# Tuning a minibinder against sporulation protein YqfC

A phenylalanine near the end of the target chain offers a large aromatic surface in a site built from strands, loops and short helices. The target is sporulation protein YqfC from Sulfobacillus thermosulfidooxidans, and the binder is an 87-residue miniprotein. Every structure and binding outcome here is computed, not measured.

Target sequence: MKRGKNLTRVAQWLEIPPEVLVNVPRIEVVGHLQFRVENHRGLQKYGPEHIVLRLAEGYLVVRGKDLVIGWIDRGEILVTGQVHSLVFQEGQR

Starting binder: GKESLYHIRFRLSVKDKKGKLHTVIIDVLYSSKKKKAIVDVSADDLDDDDIKKLAKKLEKALNEQVKKEGAIDIVKIFEIVMEFFSQ

This is the structural model for those sequences.
Amino acid sequence: MKRGKNLTRVAQWLEIPPEVLVNVPRIEVVGHLQFRVENHRGLQKYGPEHIVLRLAEGYLVVRGKDLVIGWIDRGEILVTGQVHSLVFQEGQR
Amino acid sequence: GKESLYHIRFRLSVKDKKGKLHTVIIDVLYSSKKKKAIVDVSADDLDDDDIKKLAKKLEKALNEQVKKEGAIDIVKIFEIVMEFFSQ
Repeated sequence: MKRGKNLTRVAQWLEIPPEVLVNVPRIEVVGHLQFRVENHRGLQKYGPEHIVLRLAEGYLVVRGKDLVIGWIDRGEILVTGQVHSLVFQEGQR
Repeated sequence: GKESLYHIRFRLSVKDKKGKLHTVIIDVLYSSKKKKAIVDVSADDLDDDDIKKLAKKLEKALNEQVKKEGAIDIVKIFEIVMEFFSQ
């Protein structure tokens, strides 16, 4: 395990089951040029500056510029473009 | 409401002053209900002290962002990492 891998070690030390971490929504951001989301519940809204994904407990709002959906699947989405911010909102519409 | 946990991974490539490229992986475990983040940093070319220093700067900034706005400002995170390698 590389130095500075606190998240995995902390989760293990606090006895959080690995299954819990695998099933949480996961967002991977590469540079500021793309992001991928796992375990989403569907695309709520899409535009070149604004993407809204449903999650188990609310919404993920991604703001950026020139956002383009590269591909989308039942639980995964890849978006390219300039990614500026992630906002986690509660509730349903 | 219930505890909502999210895993956010940032994968960044940054150049230092000498033009050497560094890959930095930042793993964040974020609770949107508590508006609190725990941060882990991985970088092959940094020693333990630099990794801890960068992780502390990022964790402080992330927790300030999420407490204030419930938002993660990706541009600011990138700036913190770039500044760290430009010193």

Each round mutates the template, meaning the best binder so far. Residues belong to the binder unless identified as the target's.

## Round 1: Asp48→Glu

Asp48, in the first helix, forms a salt bridge with target Arg3. Is lengthening it harmful or helpful to the complex?

Neither: the prediction is roughly neutral, and the template stays. Glu48 keeps the charge but loses the bridge, suggesting that this pairing contributes little.

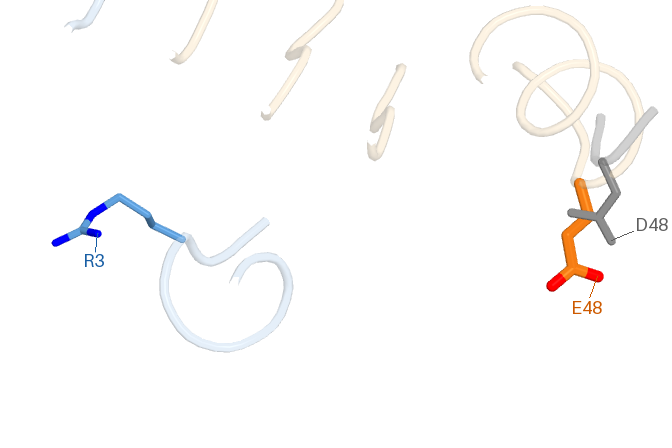
Asp48→Glu beside target Arg3, with the old side chain gray, the new one orange and the target blue. Dashes in these pictures mark polar contacts in a single prediction; a bond that most other predictions lack is treated as absent in the text.

## Round 2: Ile72→Ala

Consider trimming Ile72, whose backbone in the fourth strand hydrogen-bonds to that of target Leu86. Does this raise, lower or preserve binding?

It lowers predicted binding sharply and is discarded. The backbone bond survives, so the contacts do not explain the drop. Perhaps a β-branched side chain supports this strand better than alanine does.

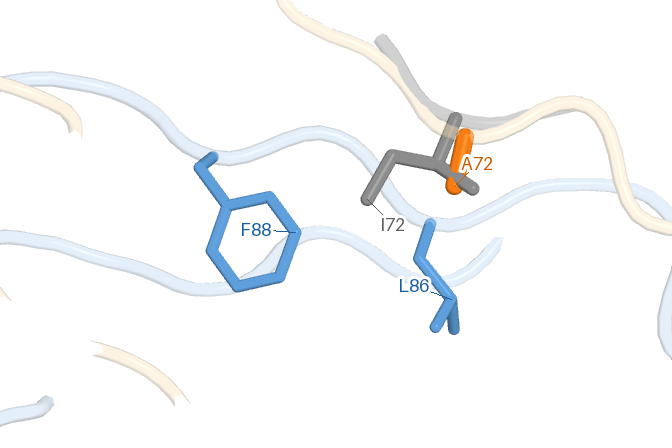
Ile72→Ala with target Leu86 and Phe88.

## Round 3: Asp47→Ser

Loop residue Asp47 only grazes target Arg3. How does the serine variant bind compared with the template?

About equally in the prediction, so the template stands. Ser47 makes no lasting contact, and the charge here appears dispensable.

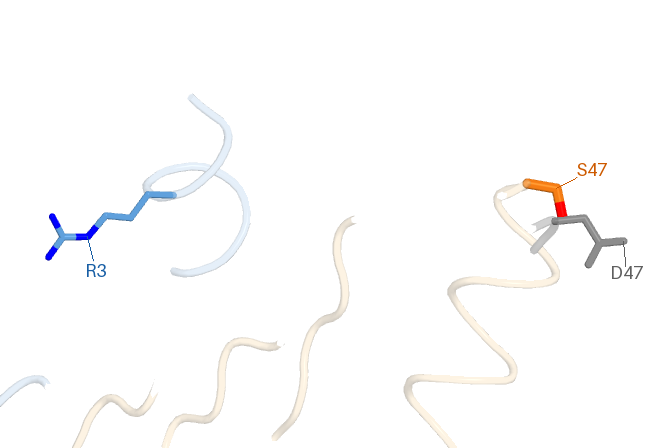
Asp47→Ser near target Arg3.

## Round 4: Ala71→Gly

Ala71, in the fourth strand, brushes target Leu86 and Val87. Is removing its methyl group harmful or helpful?

The computed effect is roughly neutral, and alanine stays. Gly71 brushes the same residues, so the methyl probably adds little.

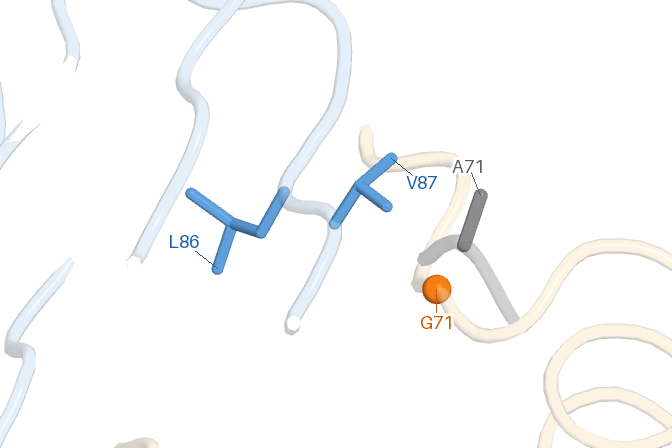
Ala71→Gly with target Leu86 and Val87.

## Round 5: Arg11→Tyr + Leu29→Glu

Arg11, in the first strand, forms a salt bridge with target Glu28, rests on target Val30 and makes backbone bonds to target Val29 and Gly31. Leu29, in the second strand, contacts target Leu7. Do these mutations raise, lower or preserve binding?

They lower predicted binding and are dropped. Tyr11 keeps the backbone bonds and lies against target Glu28 and Val30, but cannot pair charges. Glu29 meets the nonpolar target Val10. Either the lost bridge or the new charge could be responsible.

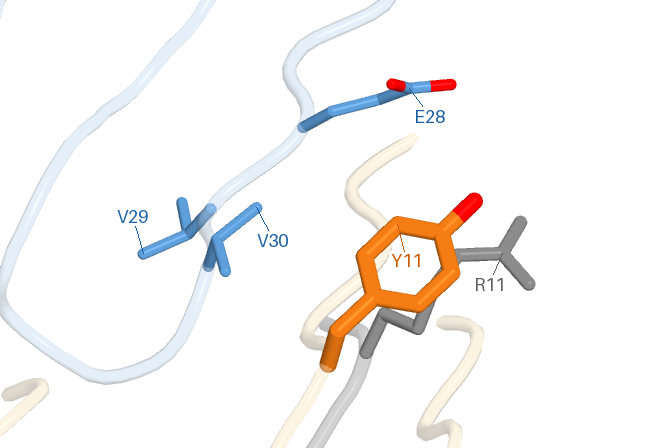
Arg11→Tyr with target Glu28, Val29 and Val30.

## Round 6: Lys33→Thr + Ile38→Met

Loop residue Lys33 skims target Glu90, while Ile38, in the third strand, has no regular partner. How does this variant compare with the template?

It is predicted to bind about as well and is not adopted. Thr33 still skims target Glu90, and Met38 reaches target Val10, Trp13 and Leu14. The cost of ordering a flexible methionine may offset its extra packing.

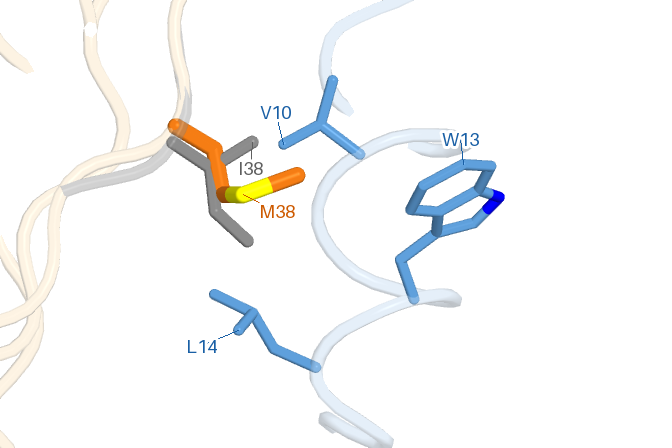
Ile38→Met with target Val10, Trp13 and Leu14.

## Round 7: Asp48→Glu + Val81→Thr

Asp48 pairs with target Arg3, whereas Val81, in the second helix, makes no consistent target contact. Is changing both harmful or helpful?

Neither, by prediction, and the template holds. Neither new residue engages the target steadily, again suggesting that this salt bridge is expendable.

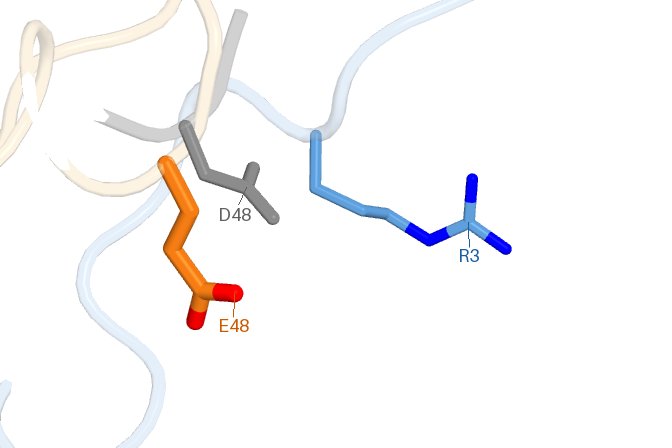
Asp48→Glu near target Arg3.

## Round 8: Tyr6→Met + Ile72→Val

Consider Tyr6, lying in the first strand against target Pro25, Leu55 and Phe88, and Ile72, backbone-bonded to target Leu86. Do these replacements raise, lower or preserve binding?

They roughly preserve modelled binding and are not kept. Met6 loses target Leu55, while Val72 keeps its bond and touches target Phe88. Valine's β-branch may supply what alanine lacked, though the two mutations could offset each other.

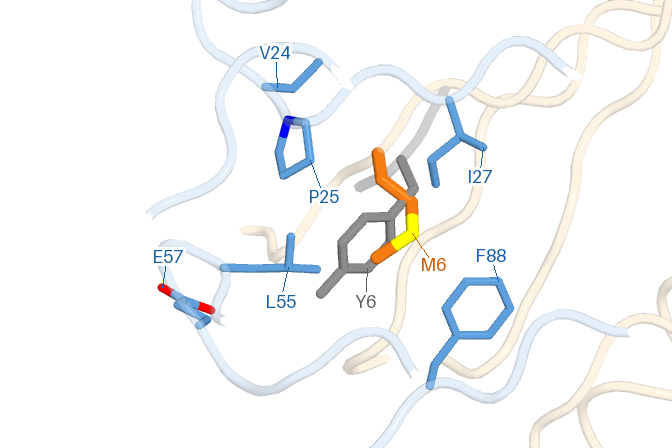
Tyr6→Met with target residues including Pro25, Leu55 and Phe88.

## Round 9: Ser4→Phe + Tyr6→Phe

Loop residue Ser4 lightly touches target Glu57, and Tyr6 contacts target Pro25, Leu55 and Phe88. How does this variant bind relative to the template?

Much the same in the model, so nothing carries forward. Phe4 leans on target Glu57, and Phe6 retains tyrosine's partners, suggesting that the hydroxyl is unnecessary.

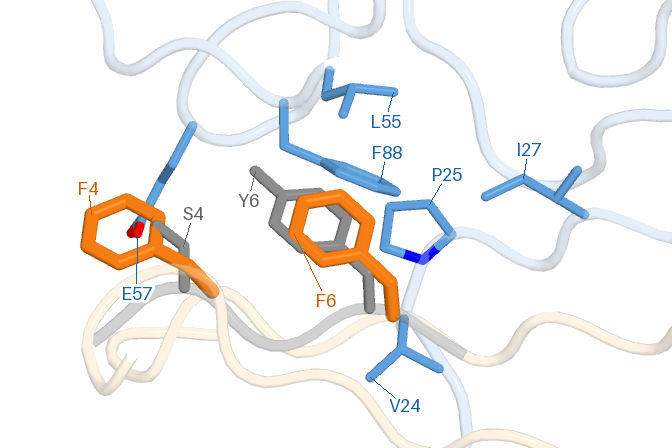
Ser4→Phe + Tyr6→Phe with target residues including Pro25, Leu55, Glu57 and Phe88.

## Round 10: Gly70→Phe + Val75→Thr

Gly70, in a loop, grazes target Leu86, Val87 and Phe88. Val75, in the second helix, rests on target His84. Is this pair harmful or helpful?

Helpful in the prediction, and the variant becomes the template. Phe70 lies against target Phe88 and forms a backbone hydrogen bond with it, while Thr75 only brushes target His84. Longer strand pairing is a plausible cause, but neither mutation is tested alone.

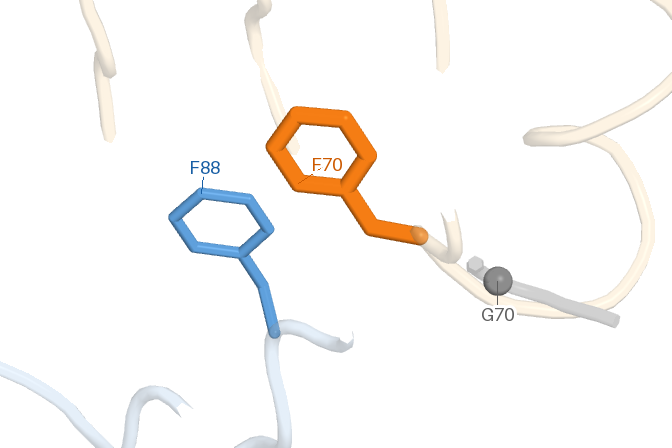
Gly70→Phe beside target Phe88.

## Round 11: Ile8→Val + Leu46→Gln

Consider Ile8, nestled in the first strand against target Ile27 and Phe88, and loop residue Leu46, which skims target Lys2. Do these mutations raise, lower or preserve binding?

They greatly lower predicted binding and are rejected. Val8 loses target Phe88, and Gln46 finds no stable partner. The binder shifts, breaking the backbone bonds from Phe70 and Ile72 to target Phe88 and Leu86. A packing gap at position 8 could be the cause, as could losing a nonpolar leucine.

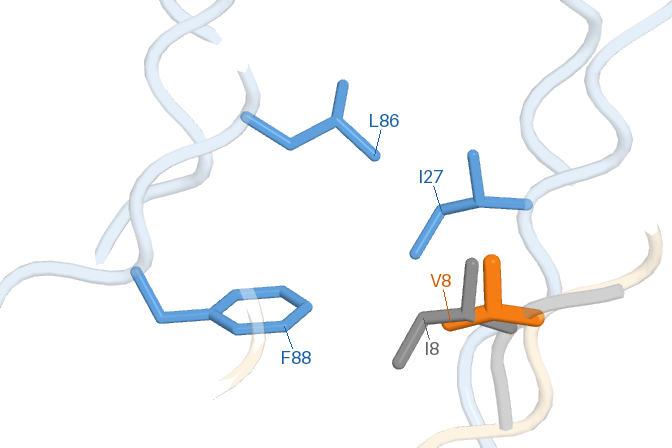
Ile8→Val with target Ile27, Leu86 and Phe88.

## Round 12: Leu5→Ala + Asp48→Glu

Leu5, in the first strand, contacts target Ile16 and Val24, while Asp48 now scarcely reaches target Arg3. How does this variant compare?

Its computed binding is about level with the template, which stays. Ala5 makes only glancing contacts and Glu48 none that persist, so both positions seem peripheral.

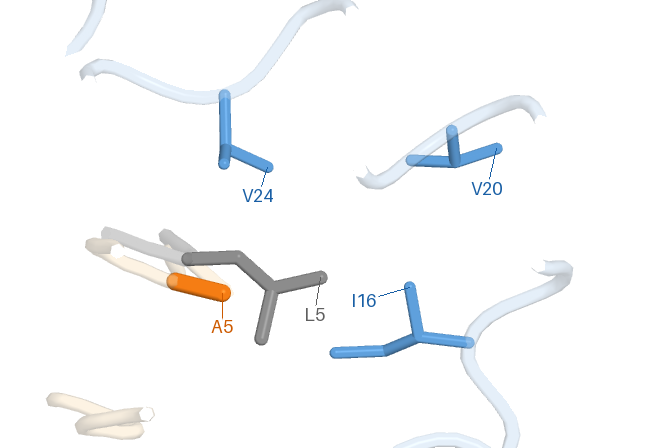
Leu5→Ala with target Ile16, Val20 and Val24.

## Round 13: Leu29→Arg

In this template, Leu29 sits against target Leu21. Is arginine harmful or helpful here?

Harmful, the model predicts, so leucine remains. Arg29 contacts target Val10 instead, as glutamate did. This nonpolar helical surface probably suits neither charge.

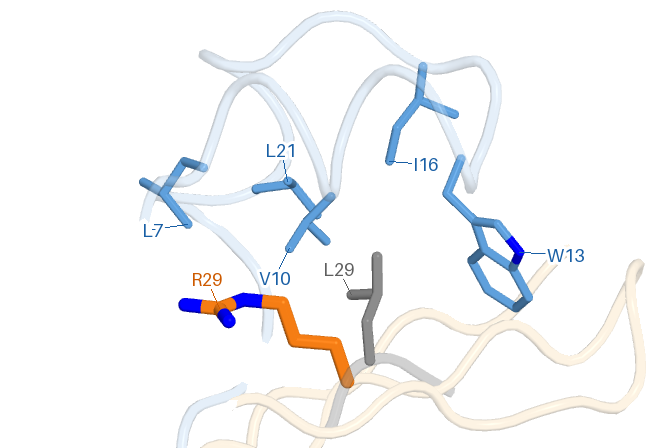
Leu29→Arg with target Leu7, Val10, Trp13, Ile16 and Leu21.

## Round 14: Ile74→Ala

Consider Ile74, in the second helix, which touches target Val29, Val83, His84, Ser85 and Leu86 and shares a backbone bond with that histidine. Does alanine raise, lower or preserve binding?

It raises predicted binding and joins the template. Ala74 keeps the bond but packs only against target Val83 and His84, and Thr75 gains its own backbone bond to target His84. The smaller side chain may let the helix settle closer.

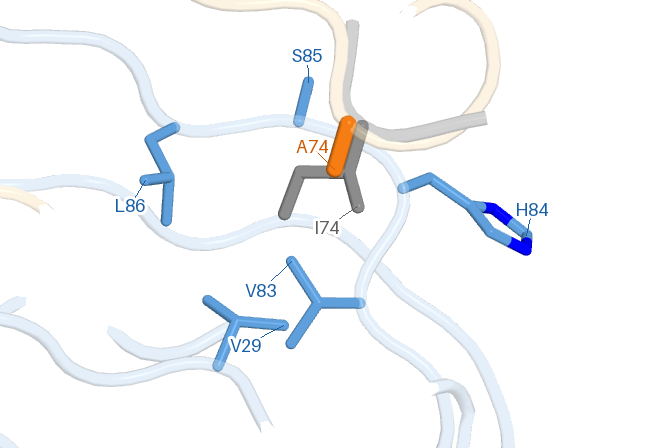
Ile74→Ala with target Val29, Val83, His84, Ser85 and Leu86.

## Round 15: His7→Tyr + Met82→Glu

His7, in the first strand, contacts target Leu7 and Arg26 and makes backbone bonds to target Pro25 and Ile27. Met82, in the second helix, lacks a steady partner. How does this variant compare?

It is expected to bind much as the template does and is set aside. Tyr7 reproduces histidine's contacts and Glu82 merely grazes target His32, which may explain the similarity.

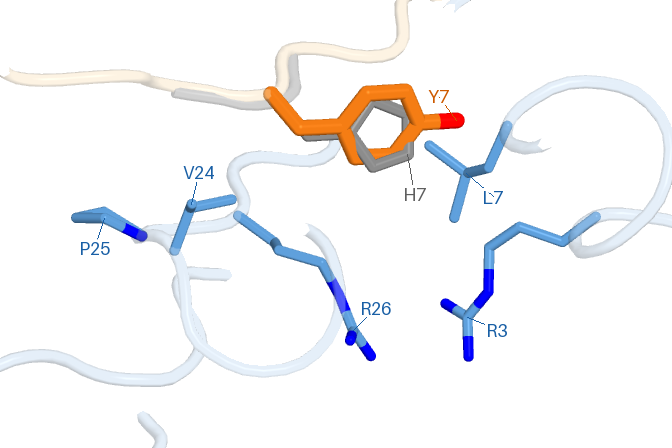
His7→Tyr with target Arg3, Leu7, Val24, Pro25 and Arg26.

## Round 16: His7→Tyr

His7 still rests on target Leu7 and Arg26. Is tyrosine alone harmful or helpful?

Neither: predicted binding is about the same, and the template stays. Tyr7 retains the packing and backbone bonds, so either ring appears to serve.

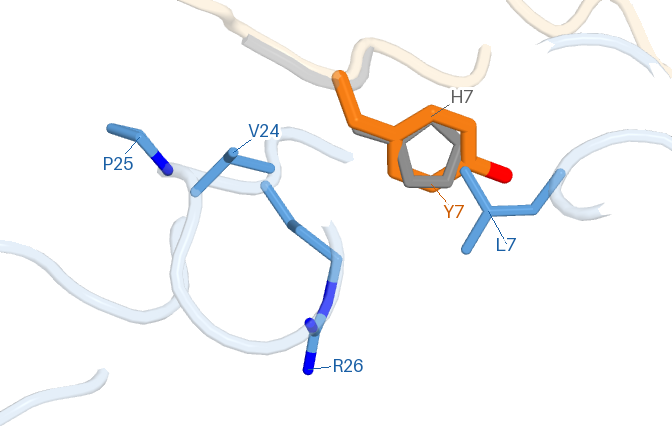
His7→Tyr with target Leu7, Val24, Pro25 and Arg26.

## Gly70→Phe + Ile74→Ala + Val75→Thr

The best design overall comes from round 14 and carries these three mutations. It is predicted to bind far better than the starting binder, with a confidently modelled interface.

Final binder: GKESLYHIRFRLSVKDKKGKLHTVIIDVLYSSKKKKAIVDVSADDLDDDDIKKLAKKLEKALNEQVKKEFAIDATKIFEIVMEFFSQ

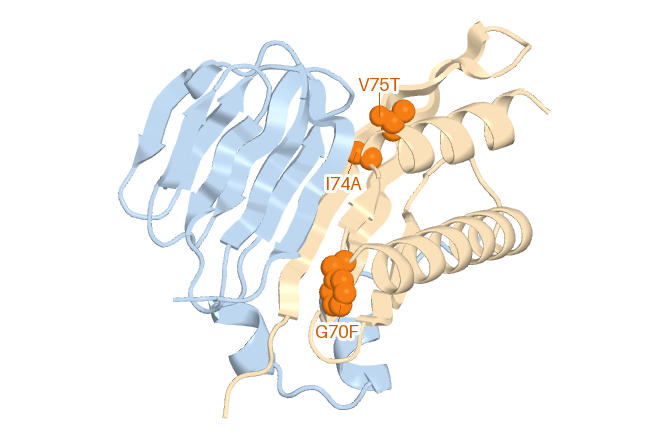
The final complex, with the target pale blue, the binder pale orange and the side chains from Gly70→Phe + Ile74→Ala + Val75→Thr as orange spheres.

## What YqfC wants from a binder

The predictions favor backbone pairing along two stretches. Binder positions 7, 9 and 11 follow target Pro25 through Gly31, while positions 70, 72, 74 and 75 bond to target Phe88, Leu86 and His84.

Around target Phe88, they favor nonpolar side chains: isoleucine at binder position 8, a β-branched residue at 72, and a ring or methionine at 6. Phe70 and Thr75 are favored as a pair, and small alanine is preferred to isoleucine at 74. Position 29 suits leucine, and Arg11 is probably worth retaining opposite target Glu28. Positions 4, 5, 7, 38, 47, 48 and 71 tolerate the replacements tried.

The predictions argue against alanine at 72 and charge at 29, and against combining a shorter side chain at 8 with a polar one at 46.